# Fitting a nanobody to an ATP synthase delta/epsilon domain

The surface covered by this nanobody was made mostly of β-strands, with exposed hydrophobic side chains bordered by charged residues and short loops. It belonged to the target, an ATP synthase F1 complex delta/epsilon subunit N-terminal domain-containing protein from the Microgenomates group. All structures and binding effects described here, however believable, were computed rather than measured.

Target sequence: MISTLHVNIKAKDRIIYEGDVTAVTSFNDIGLFDILPLHENFISIVKNKVILHKNDAQREFKIEAGVLKVRDNKVNIYIGH

Starting nanobody (VHH): QVQLQESGGGLVQAGGSLRLSCAASGTIFSLNIMGWYRQAPGKERELVASISSSGQTNYADSVKGRFTISRDNAKNTVYLQMNSLKPEDTAVYYCAVLNIDERDYSSFKWYWGQGTQVTVSS

Predicted starting complex, target first:
């Protein structure tokens, strides 16, 4: 059973974070959304923050704006301007 | 650069329907998100609906079940079918495109139309 997904957070060709997490939470213009393992293909803007969930722990990254893409159990988040 | 040409706004009675169109021209990448925002006087601009180049849609709660967003990828045109219109839907409606370069996702850029007025009378 796959219980994690791989996350990359990048800005201007810099890696801000790379690792496996149990869930990702972020925000778009509609509101809050979650990405769980084996999520369908998905693309969205992201704003405010990205929250990475590792079992019982959370790590937050404050952001202005970005693009989030989900494919093949991977979440790529590109922080841009 | 991307240019956006909106059409379809106007005056309509409550309960009526309108269909907005927005044609995008210029350099449009295969990965993009098109959508409609609206702004009523004295209020902040809010997202009404969006649709990605792959057909993924999002709707504001206030329009779910009444509005339908669609797109024609061959024409780079996005449509908003607005049914069961209410006076609260009165606003300037703006077409928007988020153009995403797959060679550098962090270089994404928003483009905006000039807006089309929708007025719903009781």
């Amino acid at each position: 059973m796959i219980s994690t997904l791989h996350v990359n957070i990048k800005a201007k060709d810099r890696i801000i974070y790379e690792g496996d997490v149990t869930a990702v939470t972020s925000f778009n213009d509609i509101g809050l959304f979650d990405i769980l393992p084996l999520h369908e293909n998905f693309i969205s803007i992201v704003k405010n923050k990205v929250i990475l969930h590792k079992n019982d722990a959370q790590r937050e990254f404050k952001i202005e704006a970005g693009v989030l893409k989900v494919r093949d159990n991977k979440v790529n988040i590109y922080i841009g301007h | 650069q991307v240019q956006l040409q909106e059409s379809g706004g106007g005056l309509v009675q409550a309960g009526g329907s309108l269909r907005l169109s927005c044609a995008a021209s210029g350099t449009i990448f295969s990965l993009n998100i098109m959508g409609w925002y609206r702004q009523a006087p004295g209020k902040e601009r809010e997202l009404v609906a969006s649709i990605s180049s792959s057909g993924q849609t999002n709707y504001a709660d206030s329009v779910k079940g009444r509005f339908t967003i669609s797109r024609d990828n061959a024409k780079n045109t996005v449509y908003l079918q607005m049914n069961s219109l209410k006076p609260e839907d009165t606003a300037v409606y703006y077409c928007a495109v988020l153009n995403i370069d797959e060679r550098d996702y962090s270089s994404f850029k928003w483009y905006w139309g000039q807006g089309t007025q929708v007025t719903v009378s009781s």

Numbering runs sequentially along each chain, not by an antibody scheme. At the start, the binder's framework residues Tyr37 and Leu47 met the target loop carrying Asp29 and Ile30. CDR1 and CDR2 lay over target Phe42 and Ile43, while CDR3 covered Ile45, Val67, Lys69 and Tyr78. Each step mutated the binder and was compared with the parent sequence, the best design up to that point.

## Step 1: p.Tyr105Ile + p.Ser106Ala

In CDR3, Tyr105 hydrogen-bonded to target Lys69 and rested against it and Tyr78. Ser106 only grazed target Lys12 and the stretch from Tyr78 to His81.

The variant ranked far worse, and no reliable complex emerged. Both mutations removed a hydroxyl, and isoleucine could not hydrogen-bond to the lysine through its side chain, but their separate costs were unknown.

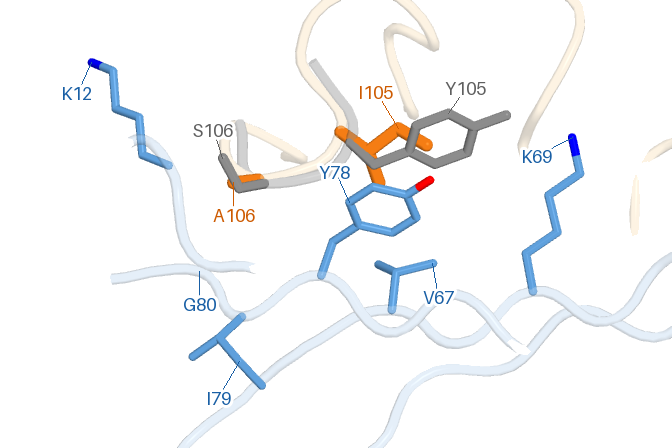
The p.Tyr105Ile + p.Ser106Ala sites near target Lys12, Lys69 and Tyr78, with old side chains gray, new ones orange and target residues blue. Here and below, any dashes link polar atoms that lie close in one sampled model; the text follows the consensus of the predictions, so the two can differ.

## Step 2: p.Ile33Tyr + p.Tyr59Leu

Ile33 in CDR1 brushed target Ile43 and Ser44, and Tyr59 in CDR2 brushed target Ile30.

Predicted affinity fell sharply, and the binder could not be placed with confidence. An aromatic ring at 33 may have crowded the target strand, although the second mutation could also have contributed.

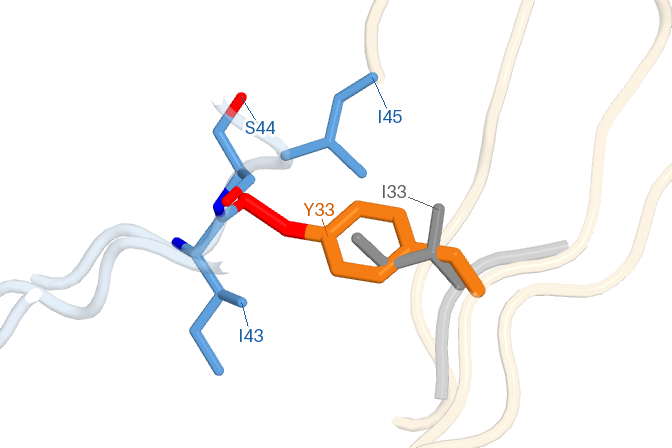
The p.Ile33Tyr mutation beside target Ile43, Ser44 and Ile45.

## Step 3: p.Ser106Thr

This step changed only Ser106, the CDR3 residue loosely touching target Lys12 and the last strand.

The design ranked better and became the parent sequence. Thr106 settled against target Ala11, Tyr78 and Ile79. Threonine keeps the hydroxyl and adds a methyl group, which probably filled space that serine had left open.

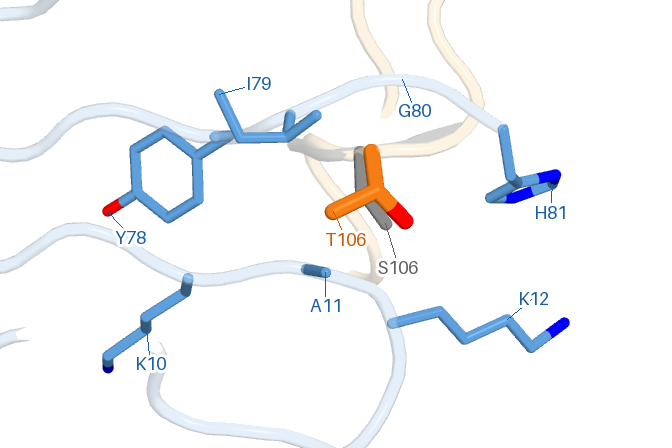
The p.Ser106Thr mutation among target residues including Ala11, Tyr78 and Ile79.

## Step 4: p.Asn32Tyr

Asn32 in CDR1 had no consistent contact with the target.

The variant was predicted to bind much more weakly, with no dependable binding mode. Contacts did not explain this, though the larger residue may have disturbed the shape of CDR1.

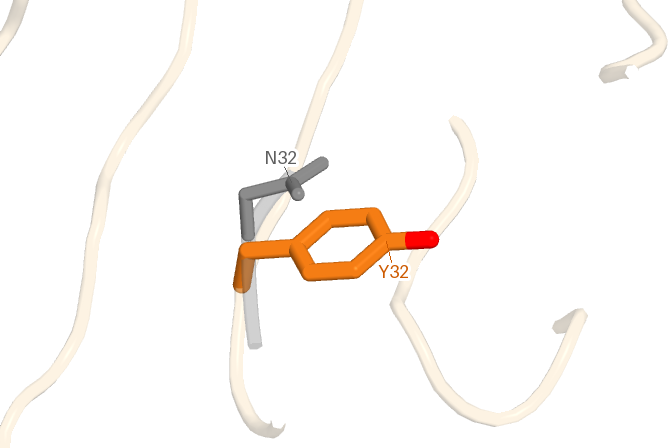
The p.Asn32Tyr mutation, with no target residue near enough to draw.

## Step 5: p.Ile33Leu + p.Gln56Tyr

In the current parent, Ile33 leaned on target Ile43. Gln56 in CDR2 lay against target Phe42 and Ile43 and hydrogen-bonded to the latter's backbone.

This pair ranked far worse and left the binder's position uncertain. Tyrosine may have been unable to reproduce the glutamine's hydrogen bond, or leucine's different branching may have spoiled the fit.

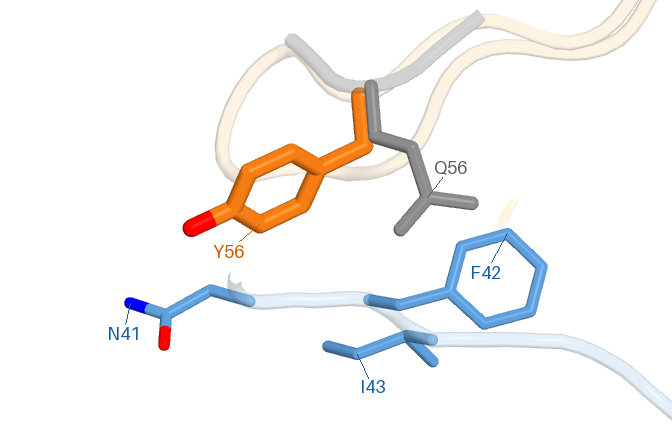
The p.Gln56Tyr mutation near target Asn41, Phe42 and Ile43.

## Step 6: p.Asn58Trp + p.Phe108Ile

Asn58 in CDR2 skimmed target Ile30, while Phe108 in CDR3 covered target Ala65, Gly66, Val67 and Gly80.

A steep fall in predicted affinity followed, without a trustworthy complex. Glycine and alanine leave a flat surface that suits an aromatic ring, and isoleucine may have covered it poorly. The bulk of Trp58 was another possible cause.

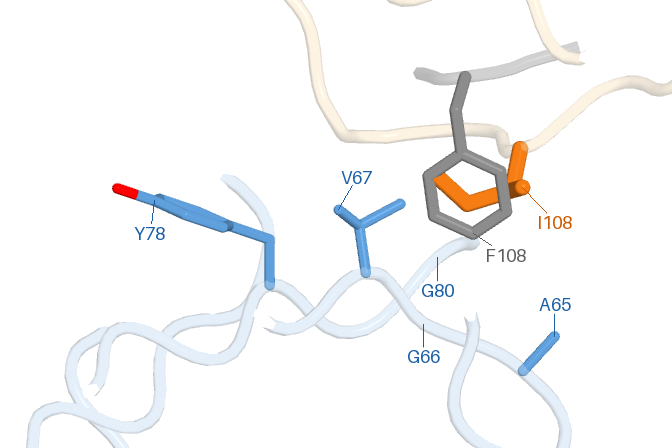
The p.Phe108Ile mutation, overlaid on the parent's pose, near target Ala65, Gly66, Val67 and Gly80.

## Step 7: p.Ile33Thr + p.Ser52Thr

Both positions faced target Ile43, with Ile33 pressed against it and Ser52 in CDR2 just reaching it.

The result ranked far below the parent, and its docking was unresolved. Threonine offered less hydrophobic surface at 33 and added a branch at 52, and either could have upset the fit.

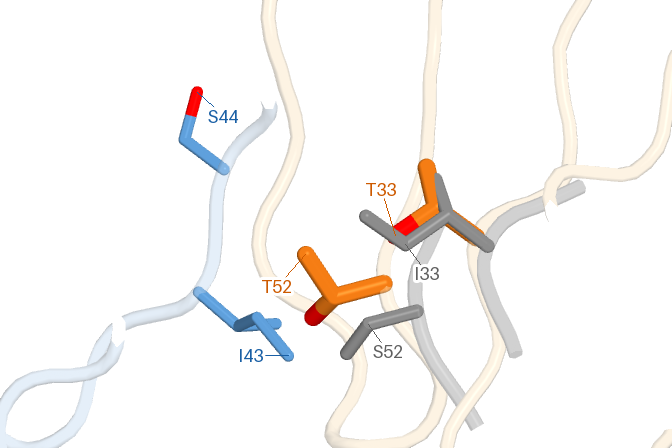
The p.Ile33Thr + p.Ser52Thr sites beside target Ile43 and Ser44.

## Step 8: p.Ile100Val + p.Glu102Trp

Within CDR3, Ile100 sat against target Val67, and Glu102 lay at the fringe of target Lys69.

Much weaker binding was predicted, and no convincing arrangement was found. Shortening residue 100 may have loosened a hydrophobic contact, while tryptophan replaced a negative charge near the lysine with a large ring. The effects could not be separated.

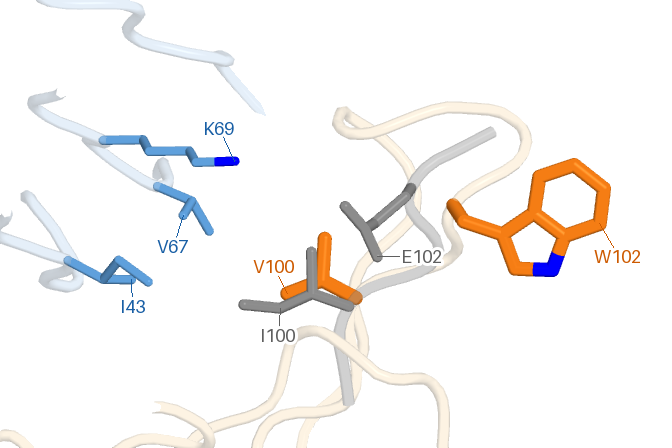
The p.Ile100Val + p.Glu102Trp sites near target Ile43, Val67 and Lys69.

## Step 9: p.Tyr105Glu

Tyr105 still lay against target Tyr78 and Lys69, hydrogen-bonding to the lysine.

Predicted affinity rose, and the mutation was carried forward. Glu105 formed a salt bridge with target Lys69 while staying against Tyr78, and the binder's Glu102 also paired with that lysine. Complementary charge apparently served this spot better than an aromatic ring.

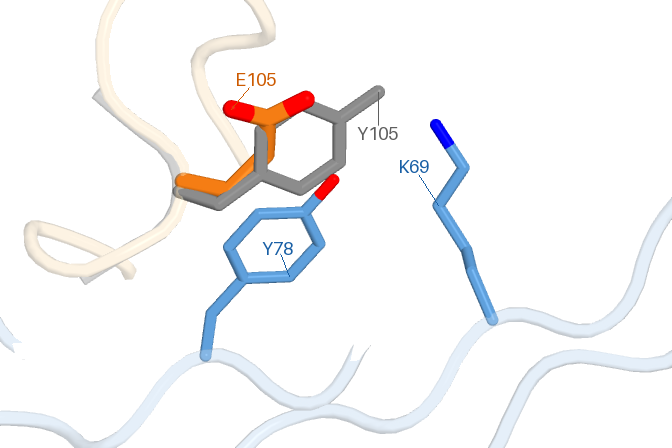
The p.Tyr105Glu mutation beside target Lys69 and Tyr78.

## Step 10: p.Ser52Asp + p.Ser54Asn

In CDR2, Ser52 made only glancing contact with target Ile43, and Ser54 had no lasting partner.

The double mutant was predicted to bind more tightly and became the parent sequence. Asp52 lay against target Ile43 and hydrogen-bonded to its backbone, Asn54 reached target Asn41, and the binder's Asn58 closed on target Ile30.

In exchange, the binder lost the hydrogen bond from Gln56 to the Ile43 backbone, the Glu102 salt bridge, and a backbone hydrogen bond between Thr106 and target His81. The longer polar side chains probably seated CDR2 better, though this step could not divide the credit.

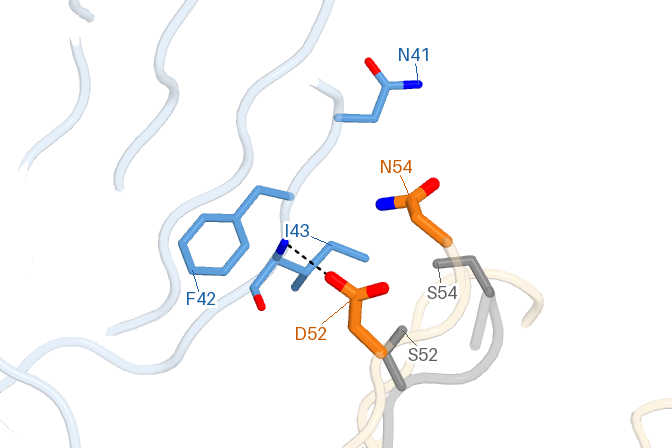
The p.Ser52Asp + p.Ser54Asn sites along target Asn41, Phe42 and Ile43.

## Step 11: p.Asn58Leu + p.Ser107Asn

Asn58 now rested on target Ile30, and Ser107 in CDR3 lightly touched target His81.

The variant ranked better, so both mutations were kept. Leu58 contacted target Ile30 and Phe42, whereas Asn107 had no persistent partner. A nonpolar side chain between those hydrophobic residues was a plausible source of the gain, but neither mutation was tried alone.

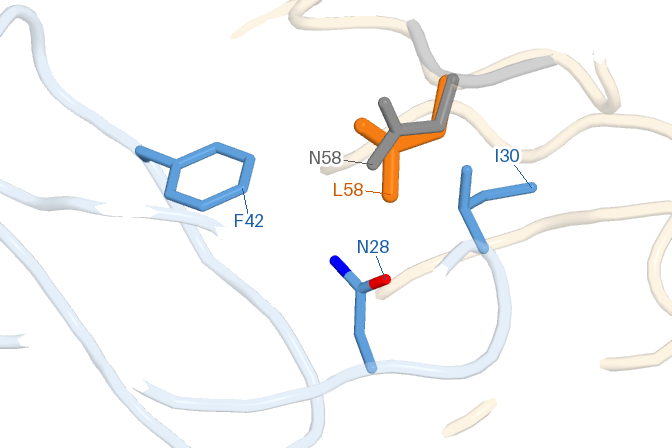
The p.Asn58Leu mutation near target Asn28, Ile30 and Phe42.

## Step 12: p.Leu31Arg

Leu31 in CDR1 lay against target Ile43 and Lys69.

This design was predicted to bind more weakly. Arg31 kept the Ile43 contact but brought a positive charge close to target Lys69. The repulsion probably outweighed a new hydrogen bond between the binder's Glu105 and target Tyr78.

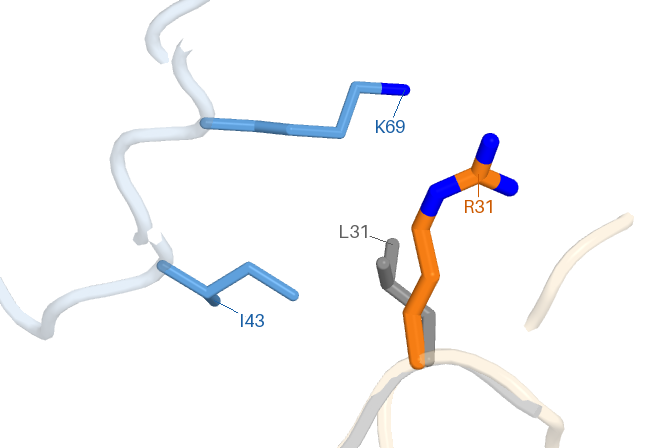
The p.Leu31Arg mutation beside target Ile43 and Lys69.

## Step 13: p.Leu31Val + p.Glu105Gly

Leu31 touched target Ile43 and Lys69, while Glu105 paired with that lysine and leaned on target Tyr78.

Predicted affinity was essentially unchanged, and the parent was retained. Val31 preserved the leucine's contacts, Gly105 hardly reached Tyr78, and the binder's Leu58 slipped off target Phe42. Glu102 took over the salt bridge with Lys69, which may have compensated for the missing glutamate.

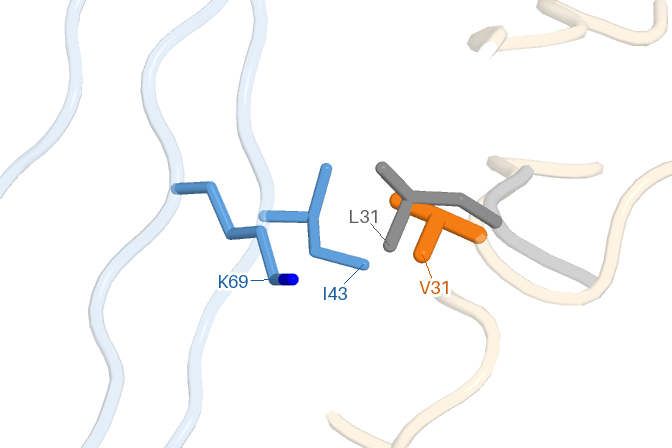
The p.Leu31Val mutation beside target Ile43 and Lys69.

## Step 14: p.Asp52Ser

This mutation restored the original serine in place of Asp52, which contacted target Ile43 and hydrogen-bonded to its backbone.

The reversion ranked far worse and yielded no credible complex. Serine had been tolerated in earlier parents, where Gln56 bonded to that backbone. The remodelled CDR2 had apparently come to depend on the aspartate.

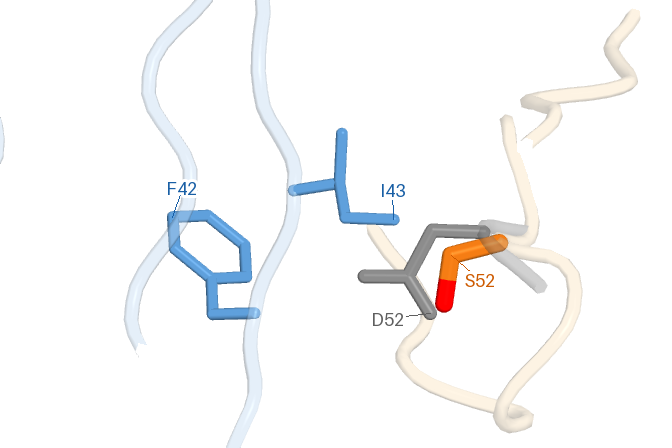
The p.Asp52Ser mutation, overlaid on the parent's pose, near target Phe42 and Ile43.

## Step 15: p.Ser53Met

Ser53 in CDR2 was only marginally in touch with target Ile43.

Predicted affinity dropped heavily. Met53 found no stable partner, and the binder lost the Asp52 hydrogen bond, the Asn54 contact with target Asn41 and the Leu31 contact with target Lys69. The long side chain probably displaced its neighbours.

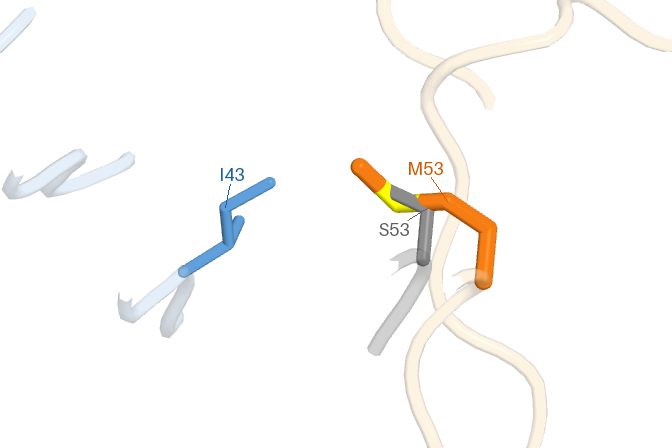
The p.Ser53Met mutation near target Ile43.

## Step 16: p.Tyr59Trp

Tyr59 sat at the margin of the interface, grazing target Ile30.

The variant ranked about level with the parent and was not adopted. Trp59 made the same faint contact, so the larger ring seemed to add little useful surface.

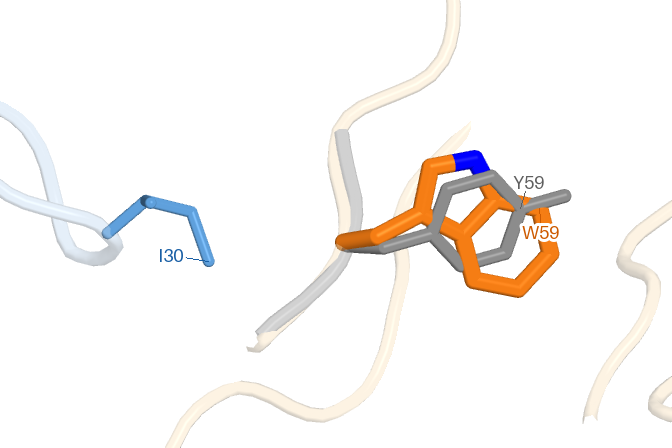
The p.Tyr59Trp mutation near target Ile30.

## Step 17: p.Leu58His

Leu58 spanned target Ile30 and Phe42.

The mutant was predicted to bind far more weakly. His58 stayed against Phe42 but lost Ile30, and a new salt bridge between the binder's Asp104 and target Lys12 did not make up the difference. The flat, polar ring probably fitted this hydrophobic spot less well than leucine.

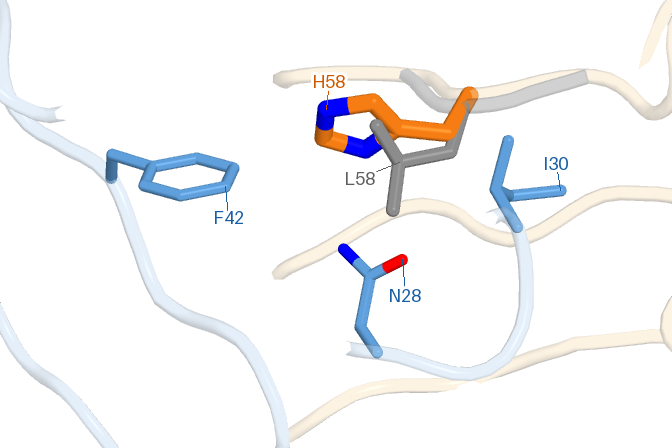
The p.Leu58His mutation near target Asn28, Ile30 and Phe42.

## The final design

The best design was the one from step 11, carrying p.Ser52Asp + p.Ser54Asn + p.Asn58Leu + p.Tyr105Glu + p.Ser106Thr + p.Ser107Asn. It ranked far better than the starting nanobody, and its interface was predicted with confidence.

Final sequence: QVQLQESGGGLVQAGGSLRLSCAASGTIFSLNIMGWYRQAPGKERELVASIDSNGQTLYADSVKGRFTISRDNAKNTVYLQMNSLKPEDTAVYYCAVLNIDERDETNFKWYWGQGTQVTVSS

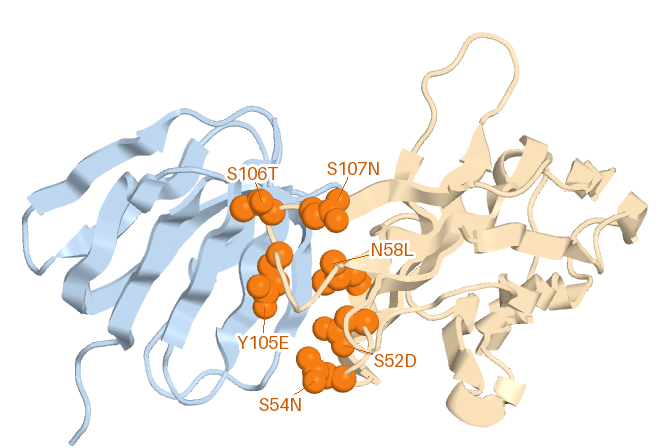
The whole final complex, with the target pale blue, the binder pale orange and side chains that differ from the start as orange spheres.

## What this target wants from a binder

The predictions favored hydrophobic cover over the strands. The binder's Leu31 and Ile33 met target Ile43, Ile100 met Val67, Trp110 met Ile45, and Phe108 lay across Gly66, Val67 and Gly80. Positions 33, 100 and 108 were only mutated in pairs, so their individual importance remained uncertain. The unmutated Tyr37 and Leu47 held the target's Asp29 loop.

In CDR2, the models preferred Asp52 bonding to the target's Ile43 backbone, a small residue at 53, and leucine at 58 between target Ile30 and Phe42. Asn54 and Gln56 supplied polar partners for target Asn41 and Glu40. In CDR3, they favored threonine at 106 and an acidic side chain within reach of target Lys69, from position 105 or possibly 102.

The predictions argued against positive charge at binder position 31, bulky replacements at 32 or 53, histidine at 58, and removing Asp52 once the surrounding loop had changed.